# Reading a minibinder interface, side chain by side chain

The target is a stress-response A/B barrel domain-containing protein from fabids, and the binder is a helical minibinder of 93 residues.

Target sequence: MSNNIIEHVVLFKVKDDVAPSEVDAMVNRINSLNSLDQTLHLTMAPLLSFRSTQASLNFTHILHARYNSKHDLEEYTVHPSHVAVVKVNAPLCQDIMAFDWVANENLRGESVILAPGSAIQVTLFKLKEGLEDRVDEILRAVMEIQEELKTKGAVQVTCGDNFSPGRAKGFSMASLVVFPGLKELEAADSHVDIHKNHKIKDYLECVMVVDFVVPSLTASN

Starting binder sequence: SEEAERLARLAAEFLENPQDPENADLRREKFEEMIFIIARMEDGPSPEDRARMERFRQKLEGARAILERNPGDPHSQTARRVIDALLRELDRQ

Predicted structure:
């Protein structure tokens, strides 16, 4: 059995009335969790871009983290440092979504840790009702579409079905695409019209696409 | 309050089969949601909410006792750590 990493994504809508210094403190508290033994990679950043086919959805920040296993994700979740950060940050947020998936590739070594300046596009898929027994077929189509981005400058792609539906608002699949930088992401046209792709468009109720850049932790401190 | 009632429903769902390995993802999700609810009780719970939270604590302690009957089972050990974390947070209310 391969030891594929766990992708963890949380989208936050920070309340409009939170002062910029309090937003910075929130981001710094979350980024400090990068020091926990359970995390392979963890970063918190403002969204550079947010697109949704559902107009009511709106988010401002993203946490992206990676774990070696579901066990490590659970140990992170109950860790006192994580609980303390959640307790301070929860009142600052108007809305939260969370997604977890098993990466479809066996990432190893330094490729697990994303370098500062990397540009990341996360795509989240909500399927039409009644497609529960087609999930594997649809996921394979999503994987094929997103893997083509490697011919357009992407250096990493992970895709999977979400195993944490409770805060996902019905979104059930995710992909994460890594580019060396923002220029490469913009050139790849990676955010354009995936919801119109003929291989998957008839299965989709909603799509969200979010972009962010991995910050320098030294600059964040 | 509605938050205390939601906490009680989540606790019942989580505690139905605490050692079942097929519930590990649900256990983690419910833990996160319960911590988020507790965090939003900034000024502390009302007397009615405190009574509901005390009932919740008693259910958690009962579930822990069940899990301690099989202490060598890895899934029981993991579930107990989650329950211990919840009990710690209830003590800080």
């Amino acid at each position: 059995m391969s030891n594929n990493i766990i992708e963890h994504v949380v989208l936050f809508k920070v309340k409009d009335d939170v002062a910029p210094s309090e937003v910075d403190a929130m981001v710094n508290r979350i980024n400090s969790l990068n020091s926990l033994d359970q995390t392979l990679h963890l970063t918190m950043a403002p969204l550079l871009s947010f697109r949704s086919t559902q107009a009511s959805l709106n988010f401002t920040h993203i946490l992206h983290a990676r774990y070696n296993s579901k066990h490590d994700l659970e140990e992170y979740t109950v860790h006192p440092s994580h609980v303390a950060v959640v307790k301070v940050n929860a009142p600052l947020c108007q809305d939260i979504m969370a997604f977890d998936w098993v990466a479809n590739e066996n990432l190893r070594g330094e490729s697990v840790i994303l370098a500062p300046g990397s540009a990341i596009q996360v795509t989240l898929f909500k399927l039409k009702e009644g497609l529960e027994d087609r999930v594997d077929e649809i996921l394979r189509a999503v994987m094929e579409i997103q893997e083509e981005l490697k011919t357009k400058g992407a250096v990493q792609v992970t895709c999977g079905d979400n195993f944490s539906p409770g805060r996902a608002k019905g979104f059930s699949m995710a992909s994460l695409v890594v580019f060396p930088g923002l220029k490469e992401l913009e050139a790849a046209d990676s955010h354009v019209d995936i919801h119109k792709n003929h291989k998957i468009k008839d299965y989709l109720e909603c799509v969200m696409v979010v972009d962010f850049v991995v910050p320098s932790l030294t600059a964040s401190n | 309050s509605e938050e205390a009632e939601r906490l009680a429903r989540l606790a019942a769902e989580f505690l139905e089969n605490p050692q079942d390995p097929e519930n590990a993802d649900l256990r983690r999700e419910k833990f996160e949601e319960m911590i988020f609810i507790i965090a939003r009780m900034e000024d502390g719970p009302s007397p009615e909410d405190r009574a509901r939270m005390e009932r919740f604590r008693q259910k958690l302690e009962g579930a822990r006792a069940i899990l301690e009957r099989n202490p060598g089972d890895p899934h029981s050990q993991t579930a107990r750590r989650v329950i211990d974390a919840l009990l710690r947070e209830l003590d800080r209310q």

The site includes a largely helical stretch of the target from Lys70 to Pro91, where charged residues (Lys70, Glu74, Glu75, Lys87) flank a more nonpolar surface (Thr77, Val78, Val83, Val86, Ala90). Beside it lie the strand residues Ile96 and Asp100 and a segment from Phe163 to Arg167. The binder faces this site with helices 2 and 4.

All structures and outcomes here are computed, and none has been checked by experiment. Mutations always refer to the binder, and each variant is compared with its parent, the best design up to that point.

## Helix 2 and the target's Phe163 segment

We begin with Glu29Ala. The parent's glutamate rests against target Ser164 and Pro165 and hydrogen-bonds to the backbone of Gly166. Benchmarked against the parent, the variant ranks far lower for predicted binding. The binder can no longer be placed reliably, probably because a methyl group can neither reach that backbone nor accept its hydrogen bond.

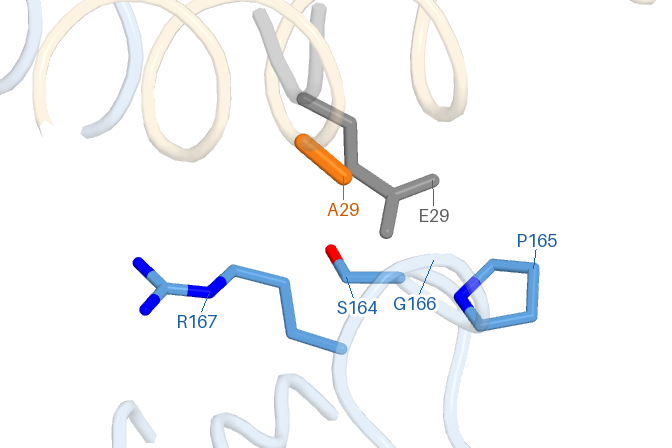
Glu29Ala beside target Ser164, Pro165, Gly166 and Arg167, with the old side chain gray, the new one orange and target residues blue. Dashes in these pictures mark polar contacts in a single prediction; the text follows the consensus of the predictions, so the two can differ.

Leu26Arg changes a helix 2 residue that has no consistent partner on the target. Taken on its own, it appears to disfavor binding in the prediction. The arginine finds no regular partner either, so the contacts do not explain the loss.

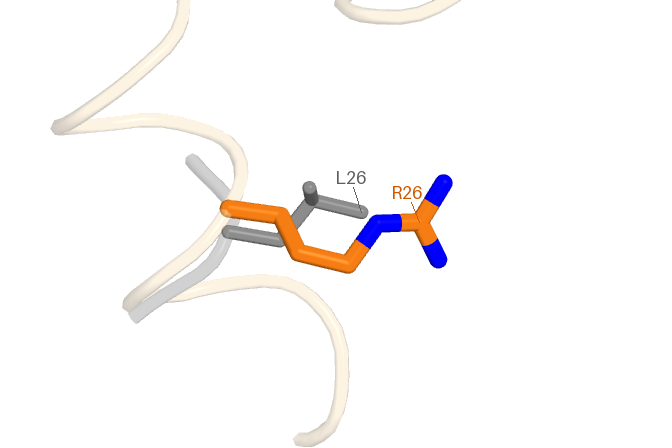
Leu26Arg, with no target residue close enough to be drawn.

The next variant combines Asp25Ser, Glu32Asp, Glu33Ala and Ala39Val. Binder Asp25 forms a salt bridge with target Lys70 and touches Phe163. Binder Glu32 meets target Thr77, Glu33 grazes target Arg167, and Ala39 sits against target Lys87. Following these mutations, the modelled complex is far less stable, and its arrangement is uncertain. Removing two carboxylates, shortening a third side chain and adding bulk at position 39 could each contribute.

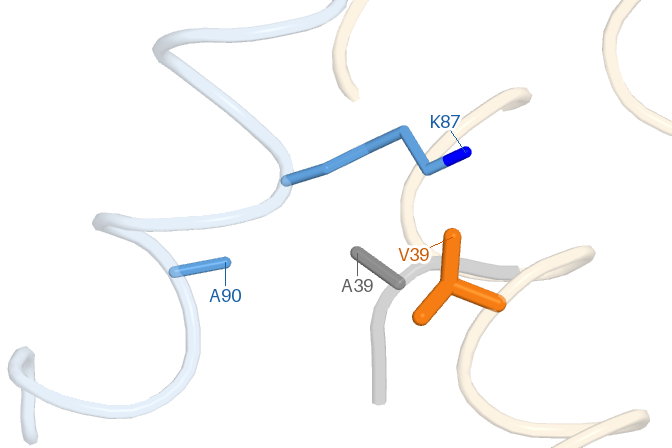
Ala39Val near target Lys87 and Ala90, with the variant laid onto the parent's pose.

## The target's helical face

Asp25Glu lengthens the acid that pairs with target Lys70, while Thr78Glu replaces a helix 4 residue lying against target Glu74. Note that this pair is expected to weaken the complex. No dependable geometry emerges, but a carboxylate beside target Glu74 may be repelled, and the longer acid at position 25 may fit less well.

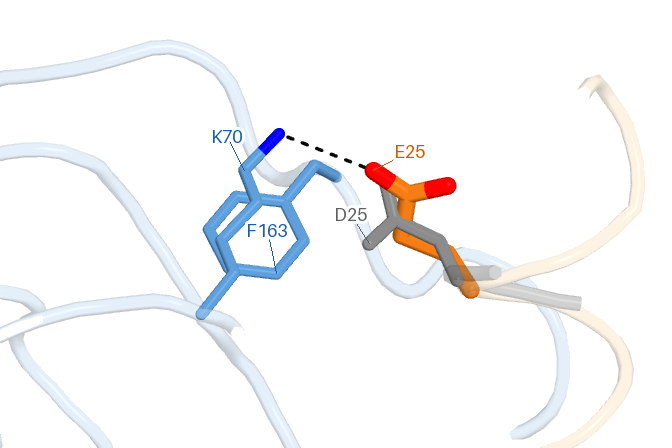
Asp25Glu beside target Lys70 and Phe163.

Now Asp25Glu comes with Thr78His, which puts a ring where threonine meets target Glu74. This variant is predicted to lose much affinity, and its placement is again unresolved. It differs from the previous variant only at position 78, so histidine seems less suitable than glutamate there. Charge repulsion alone cannot explain that, and shape may matter too.

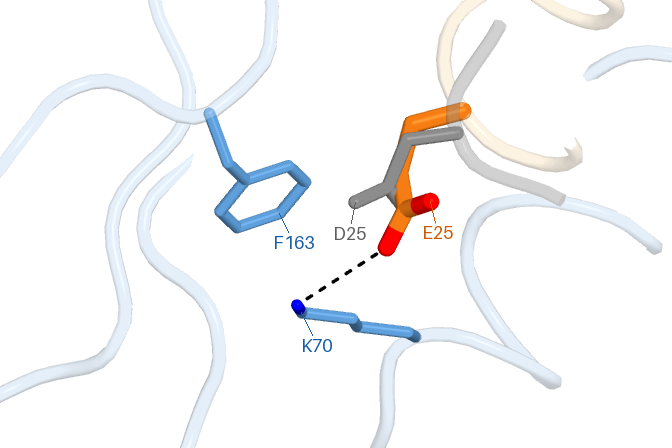
Asp25Glu in the variant that also carries Thr78His, with target Lys70 and Phe163.

Consider Arg27Gly, Arg28Asp, Phe31Met and Glu89Ile together. Binder Arg27 pairs with target Glu74. Binder Arg28 lies along target Leu73, Glu74 and Thr77, forms a salt bridge with Asp100 and hydrogen-bonds to Ser164. Binder Phe31 covers target Thr77, Val78 and Val83, and binder Glu89 touches target Val83 and pairs with Lys87.

Against the parent, the variant ranks far lower for computed binding, with no trustworthy contacts to inspect. An acid facing target Asp100 is one plausible cause, although other salt bridges also lose their partners and glycine tends to destabilize helices.

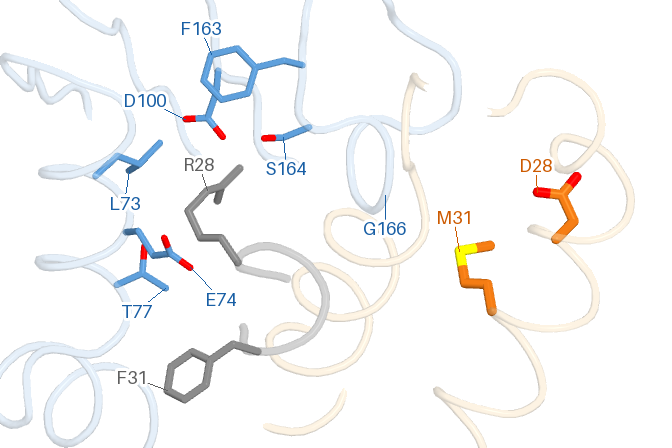
Arg28Asp and Phe31Met laid onto the parent's pose, among target Leu73, Glu74, Thr77, Asp100, Phe163, Ser164 and Gly166.

Phe31Gln changes only the ring that covers target Thr77, Val78 and Val83. By itself, it appears to strongly disfavor predicted binding. The binder has no well-defined position afterward. A flexible, polar amide is probably a poor substitute for a broad hydrophobic face on this methyl-rich patch.

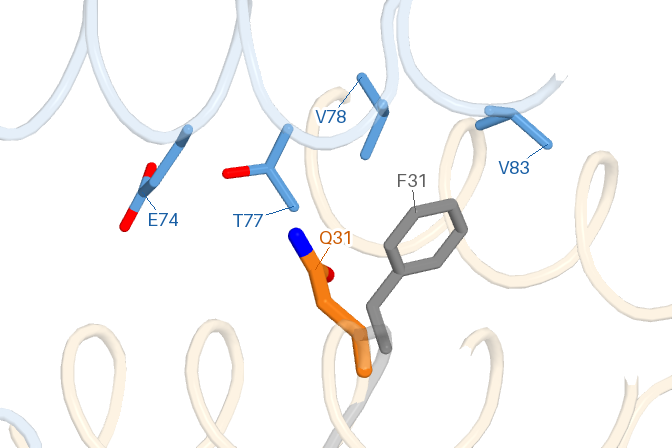
Phe31Gln with target Glu74, Thr77, Val78 and Val83.

## Around target Lys87 and Gly166

Arg92Asp reverses a positive charge that sits close to target Lys87. Following the mutation, the complex is predicted to be about equally stable, and the parent is kept. The aspartate does form a salt bridge with that lysine. An ion pair at the end of a helix may earn little because water competes for both charges.

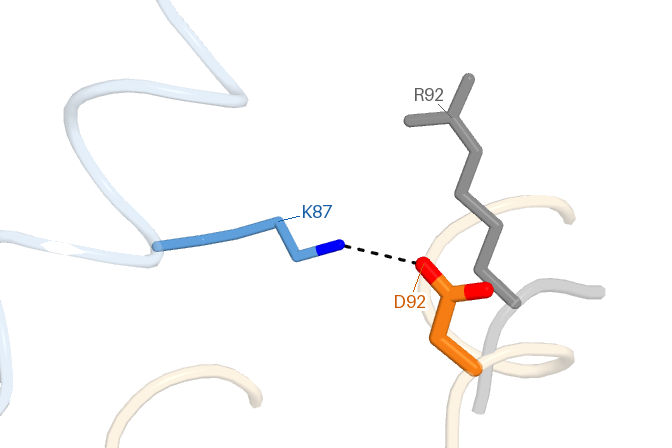
Arg92Asp beside target Lys87.

Glu29Arg reverses the charge of the residue that hydrogen-bonds to the backbone of target Gly166. This mutation is expected to weaken the complex greatly, and it leaves no reliable binding mode. Arginine has the length that alanine lacks, yet neither side chain can accept a hydrogen bond, which suggests that the carboxylate itself matters. Target Arg167 may also repel the new charge.

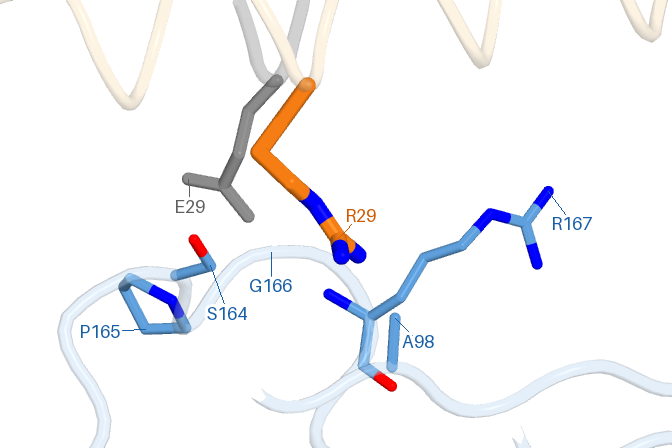
Glu29Arg with target Ala98, Ser164, Pro165, Gly166 and Arg167.

## Helix 4 and its neighbors

Pro74Arg and Thr78Ile come together. The proline has no regular target contact, and the threonine touches target Glu74. The variant is predicted to gain a great deal of affinity, and it becomes the parent.

Binder Arg74 now leans on target His71, and Ile78 spans target Glu74, Glu75 and Val78. Elsewhere, binder Glu32 reaches target His82 and binder Arg40 reaches target Ala90, while binder Val82 slips away from target Val78. Isoleucine keeps threonine's branched shape and adds nonpolar surface, which may suit the valine and the glutamates' carbon chains better than glutamate or histidine does. Replacing proline may also help the helix, so neither mutation can claim the gain alone.

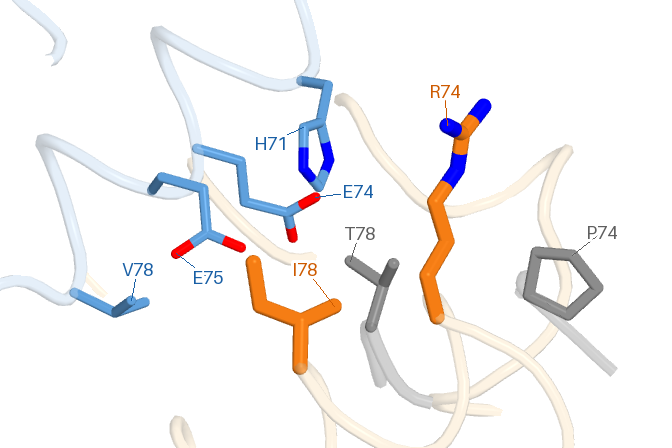
Thr78Ile and Pro74Arg with target His71, Glu74, Glu75 and Val78.

Val82Gln lengthens a side chain that now only brushes target Val78. Compared with the parent, the variant ranks higher for predicted binding and is carried forward. Glutamine settles against that valine, probably through its greater reach.

Helix 2 adjusts as well. Binder Leu26 meets target Pro165, and binder Glu29 shifts its packing from Pro165 to target Arg167 while losing a hydrogen bond to that arginine's backbone. Target Glu74 loses its salt bridge with binder Arg27 and lies near the like charge of binder Asp25.

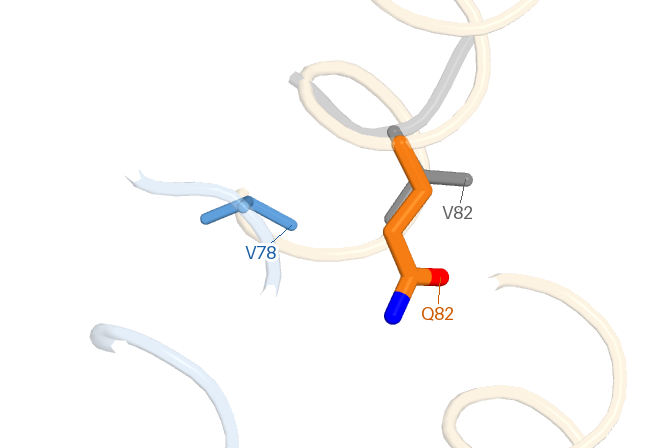
Val82Gln beside target Val78.

The next set is Glu29Tyr, Glu32Arg, Arg74Lys and Glu89Gln. Binder Glu29 touches target Ser164 and Arg167 and bonds to the Gly166 backbone, while binder Glu32 touches target Thr77 and pairs with Arg167. Binder Arg74 and Glu89 meet target His71 and Val83, respectively. Taken together, the mutations appear to strongly disfavor binding in the model, and no clear arrangement remains. Removing two acids near target Arg167, and making one position positive, is a likely contributor.

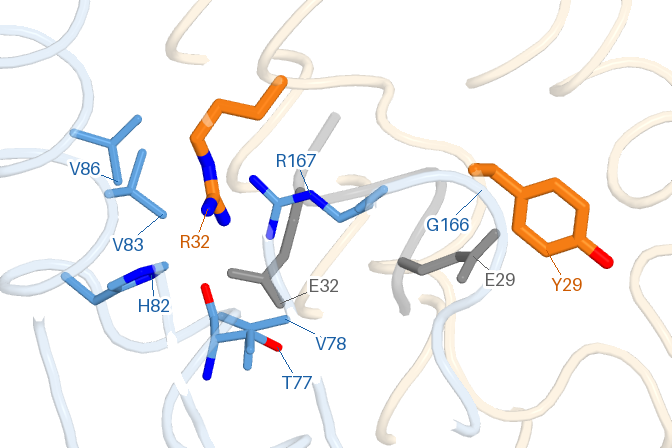
Glu32Arg and Glu29Tyr laid onto the parent's pose, with target Thr77, Val78, His82, Val83, Val86, Gly166 and Arg167.

## The rim and the scaffold behind it

Ala4Met, Leu26Arg, Pro45Leu and Met53Ile fall in helix 1, helix 2, a loop and helix 3. Of the old residues, only Leu26 consistently touches the target, at Pro165. Following these mutations, the modelled complex is more stable, and all four enter the parent.

None of the new side chains makes a lasting target contact. Binder Glu29 gains packing against target Gly166 and regains its hydrogen bond to the Arg167 backbone. That target arginine loses a salt bridge with binder Glu33 and comes near binder Arg28, while the charges of binder Arg92 and target Lys87 separate. An indirect effect through the fold is possible, but the contacts identify no responsible mutation. Recall that Leu26Arg alone is unfavorable in the starting design.

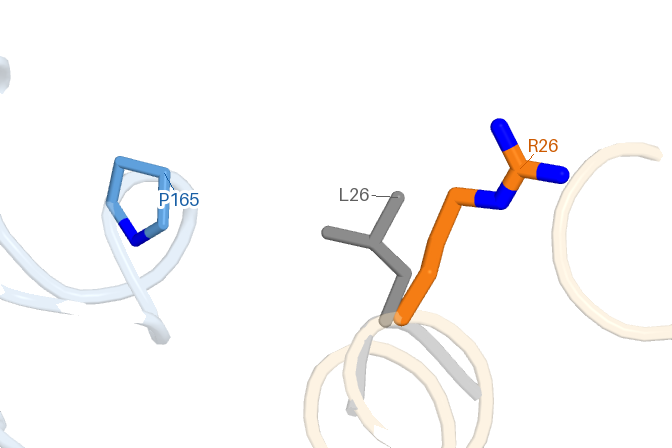
Leu26Arg beside target Pro165.

Arg92Pro replaces a residue resting against target Lys87. It is expected to leave the complex about as strong as before, so the parent stays. Proline gives up the contact, which suggests, as the aspartate variant does, that this nearly terminal position contributes little.

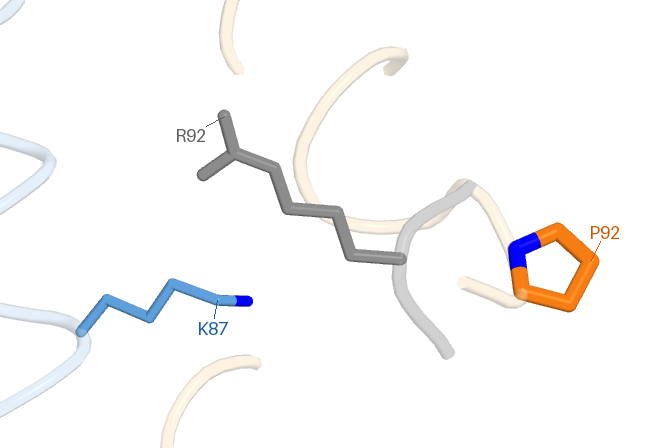
Arg92Pro beside target Lys87.

Asn17Thr alters a loop residue with no regular target partner. The variant is predicted to keep roughly the parent's affinity and is not adopted. Threonine also stays off the target. Binder Arg27 regains its salt bridge with target Glu74, and binder Asp25 no longer crowds that acid, with no evident net benefit.

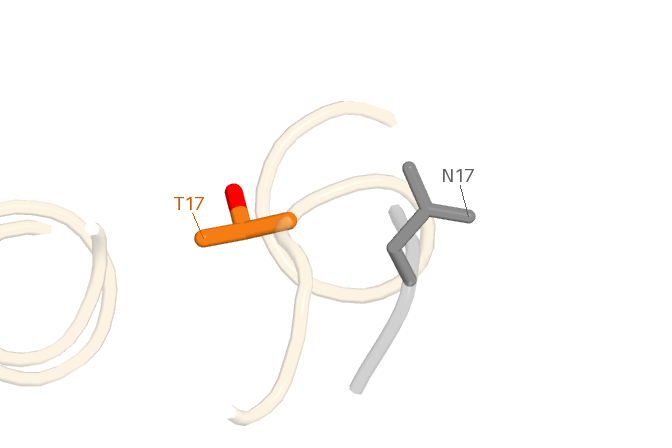
Asn17Thr, with the old binder laid onto the new pose and no target residue close enough to be drawn.

## The middle of helix 2

Take Arg28Lys, Phe31Leu, Glu89Gln and Arg92His. Binder Arg28 lies along the target helix and links target Asp100 and Ser164, and binder Phe31 covers target Thr77 and Val78. Binder Glu89 and Arg92 touch target Val83 and Lys87. Set against the parent, the variant ranks far lower for predicted binding, and its position is unresolved. Lysine keeps the charge without arginine's spread of hydrogen-bond donors, and leucine stays hydrophobic without a flat ring. Either difference could matter, though neither is isolated.

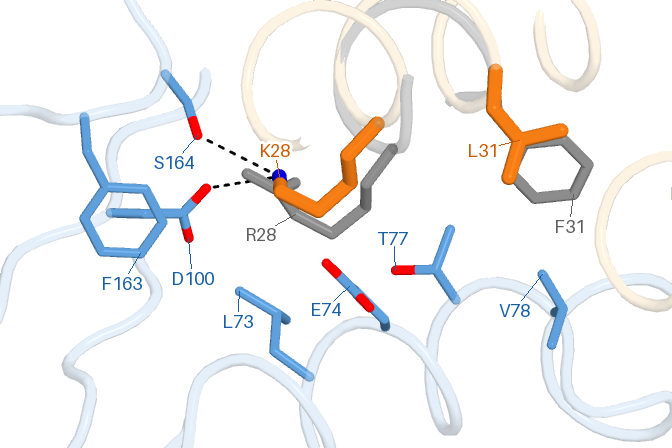
Arg28Lys and Phe31Leu with target Leu73, Glu74, Thr77, Val78, Asp100, Phe163 and Ser164.

Another variant carries Asp25Glu, Glu29Thr, Arg40Gly and Arg92Asn. Binder Asp25 engages target Lys70 and Phe163, and binder Glu29 bonds to the backbone of target Gly166 and Arg167. The two binder arginines touch target Ala90 and Lys87. As a group, the mutations appear to strongly disfavor computed binding.

Binder Glu25 keeps target Phe163 but loses the Lys70 salt bridge, Thr29 touches only target Ser164, and Gly40 and Asn92 merely skim their partners. Threonine is probably too short to make the backbone hydrogen bonds, consistent with the other changes at position 29.

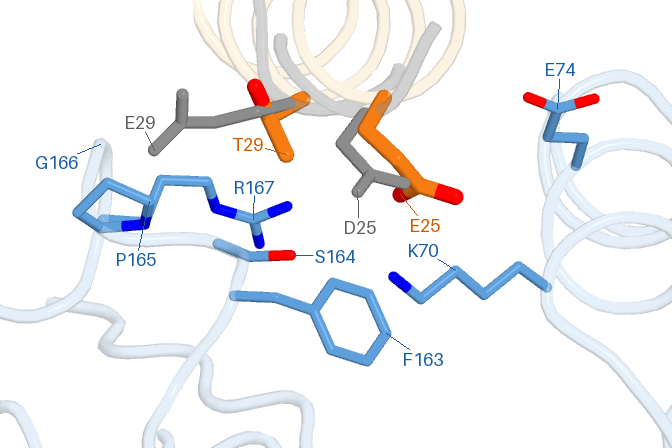
Asp25Glu and Glu29Thr with target Lys70, Glu74 and Phe163 through Arg167.

Glu29Leu, Phe31Tyr, Ile35Leu and Phe36His all lie on helix 2. Binder Glu29 holds the target backbone at Gly166 and Arg167, and Phe31 covers target Thr77 and Val78. Binder Ile35 meets target Val86, and Phe36 meets target Ala90, Cys93 and Ile96. Following these mutations, the predicted complex is far less stable.

Binder Tyr31 keeps its packing and adds a hydrogen bond to the backbone of target Thr77. Binder Leu35 adds target Val83, and Arg81 adds target Val78. However, binder Leu29 touches target Ser164 and Arg167 without hydrogen bonds, His36 loses target Cys93, and Glu33 loses target Arg167. The missing backbone bonds and a more polar ring at position 36 plausibly outweigh the additions.

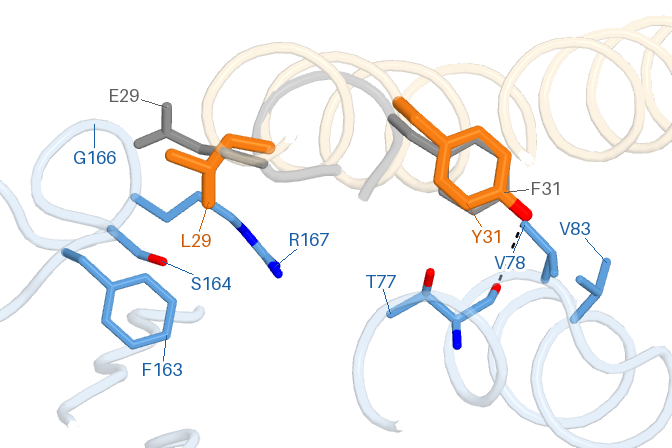
Glu29Leu and Phe31Tyr with target Thr77, Val78, Val83, Phe163, Ser164, Gly166 and Arg167.

## The interface as a whole

The best design carries Ala4Met, Leu26Arg, Pro45Leu, Met53Ile, Pro74Arg, Thr78Ile and Val82Gln. It ranks far above the start for predicted binding, and its interface is modelled with confidence.

Final binder sequence: SEEMERLARLAAEFLENPQDPENADRRREKFEEMIFIIARMEDGLSPEDRARIERFRQKLEGARAILERNPGDRHSQIARRQIDALLRELDRQ

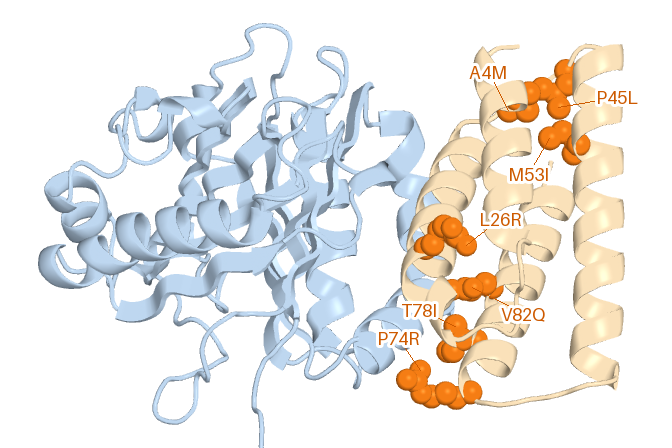
The final complex, with the target pale blue, the binder pale orange and side chains that differ from the start as orange spheres.

On helix 2, the predictions most clearly favor glutamate at position 29, accepting hydrogen bonds from the target backbone at Gly166 and Arg167, and phenylalanine at 31, covering target Thr77 and Val78. Single mutations support both. Combined mutations give weaker support to binder Arg28 facing target Asp100, Asp25 facing target Lys70, Glu32 facing target Arg167, and a nonpolar ring at 36.

On helix 4, they favor isoleucine at 78 together with arginine at 74, which hydrogen-bonds to target His71 in the final model, and glutamine at 82 to reach target Val78. Binder position 92 tolerates very different side chains.

The predictions argue against removing the carboxylate at 29 or putting a polar amide at 31, and less directly against glutamate or histidine at 78. They also warn against assuming that similar side chains are interchangeable in the middle of this interface, or that an extra salt bridge at its rim will help.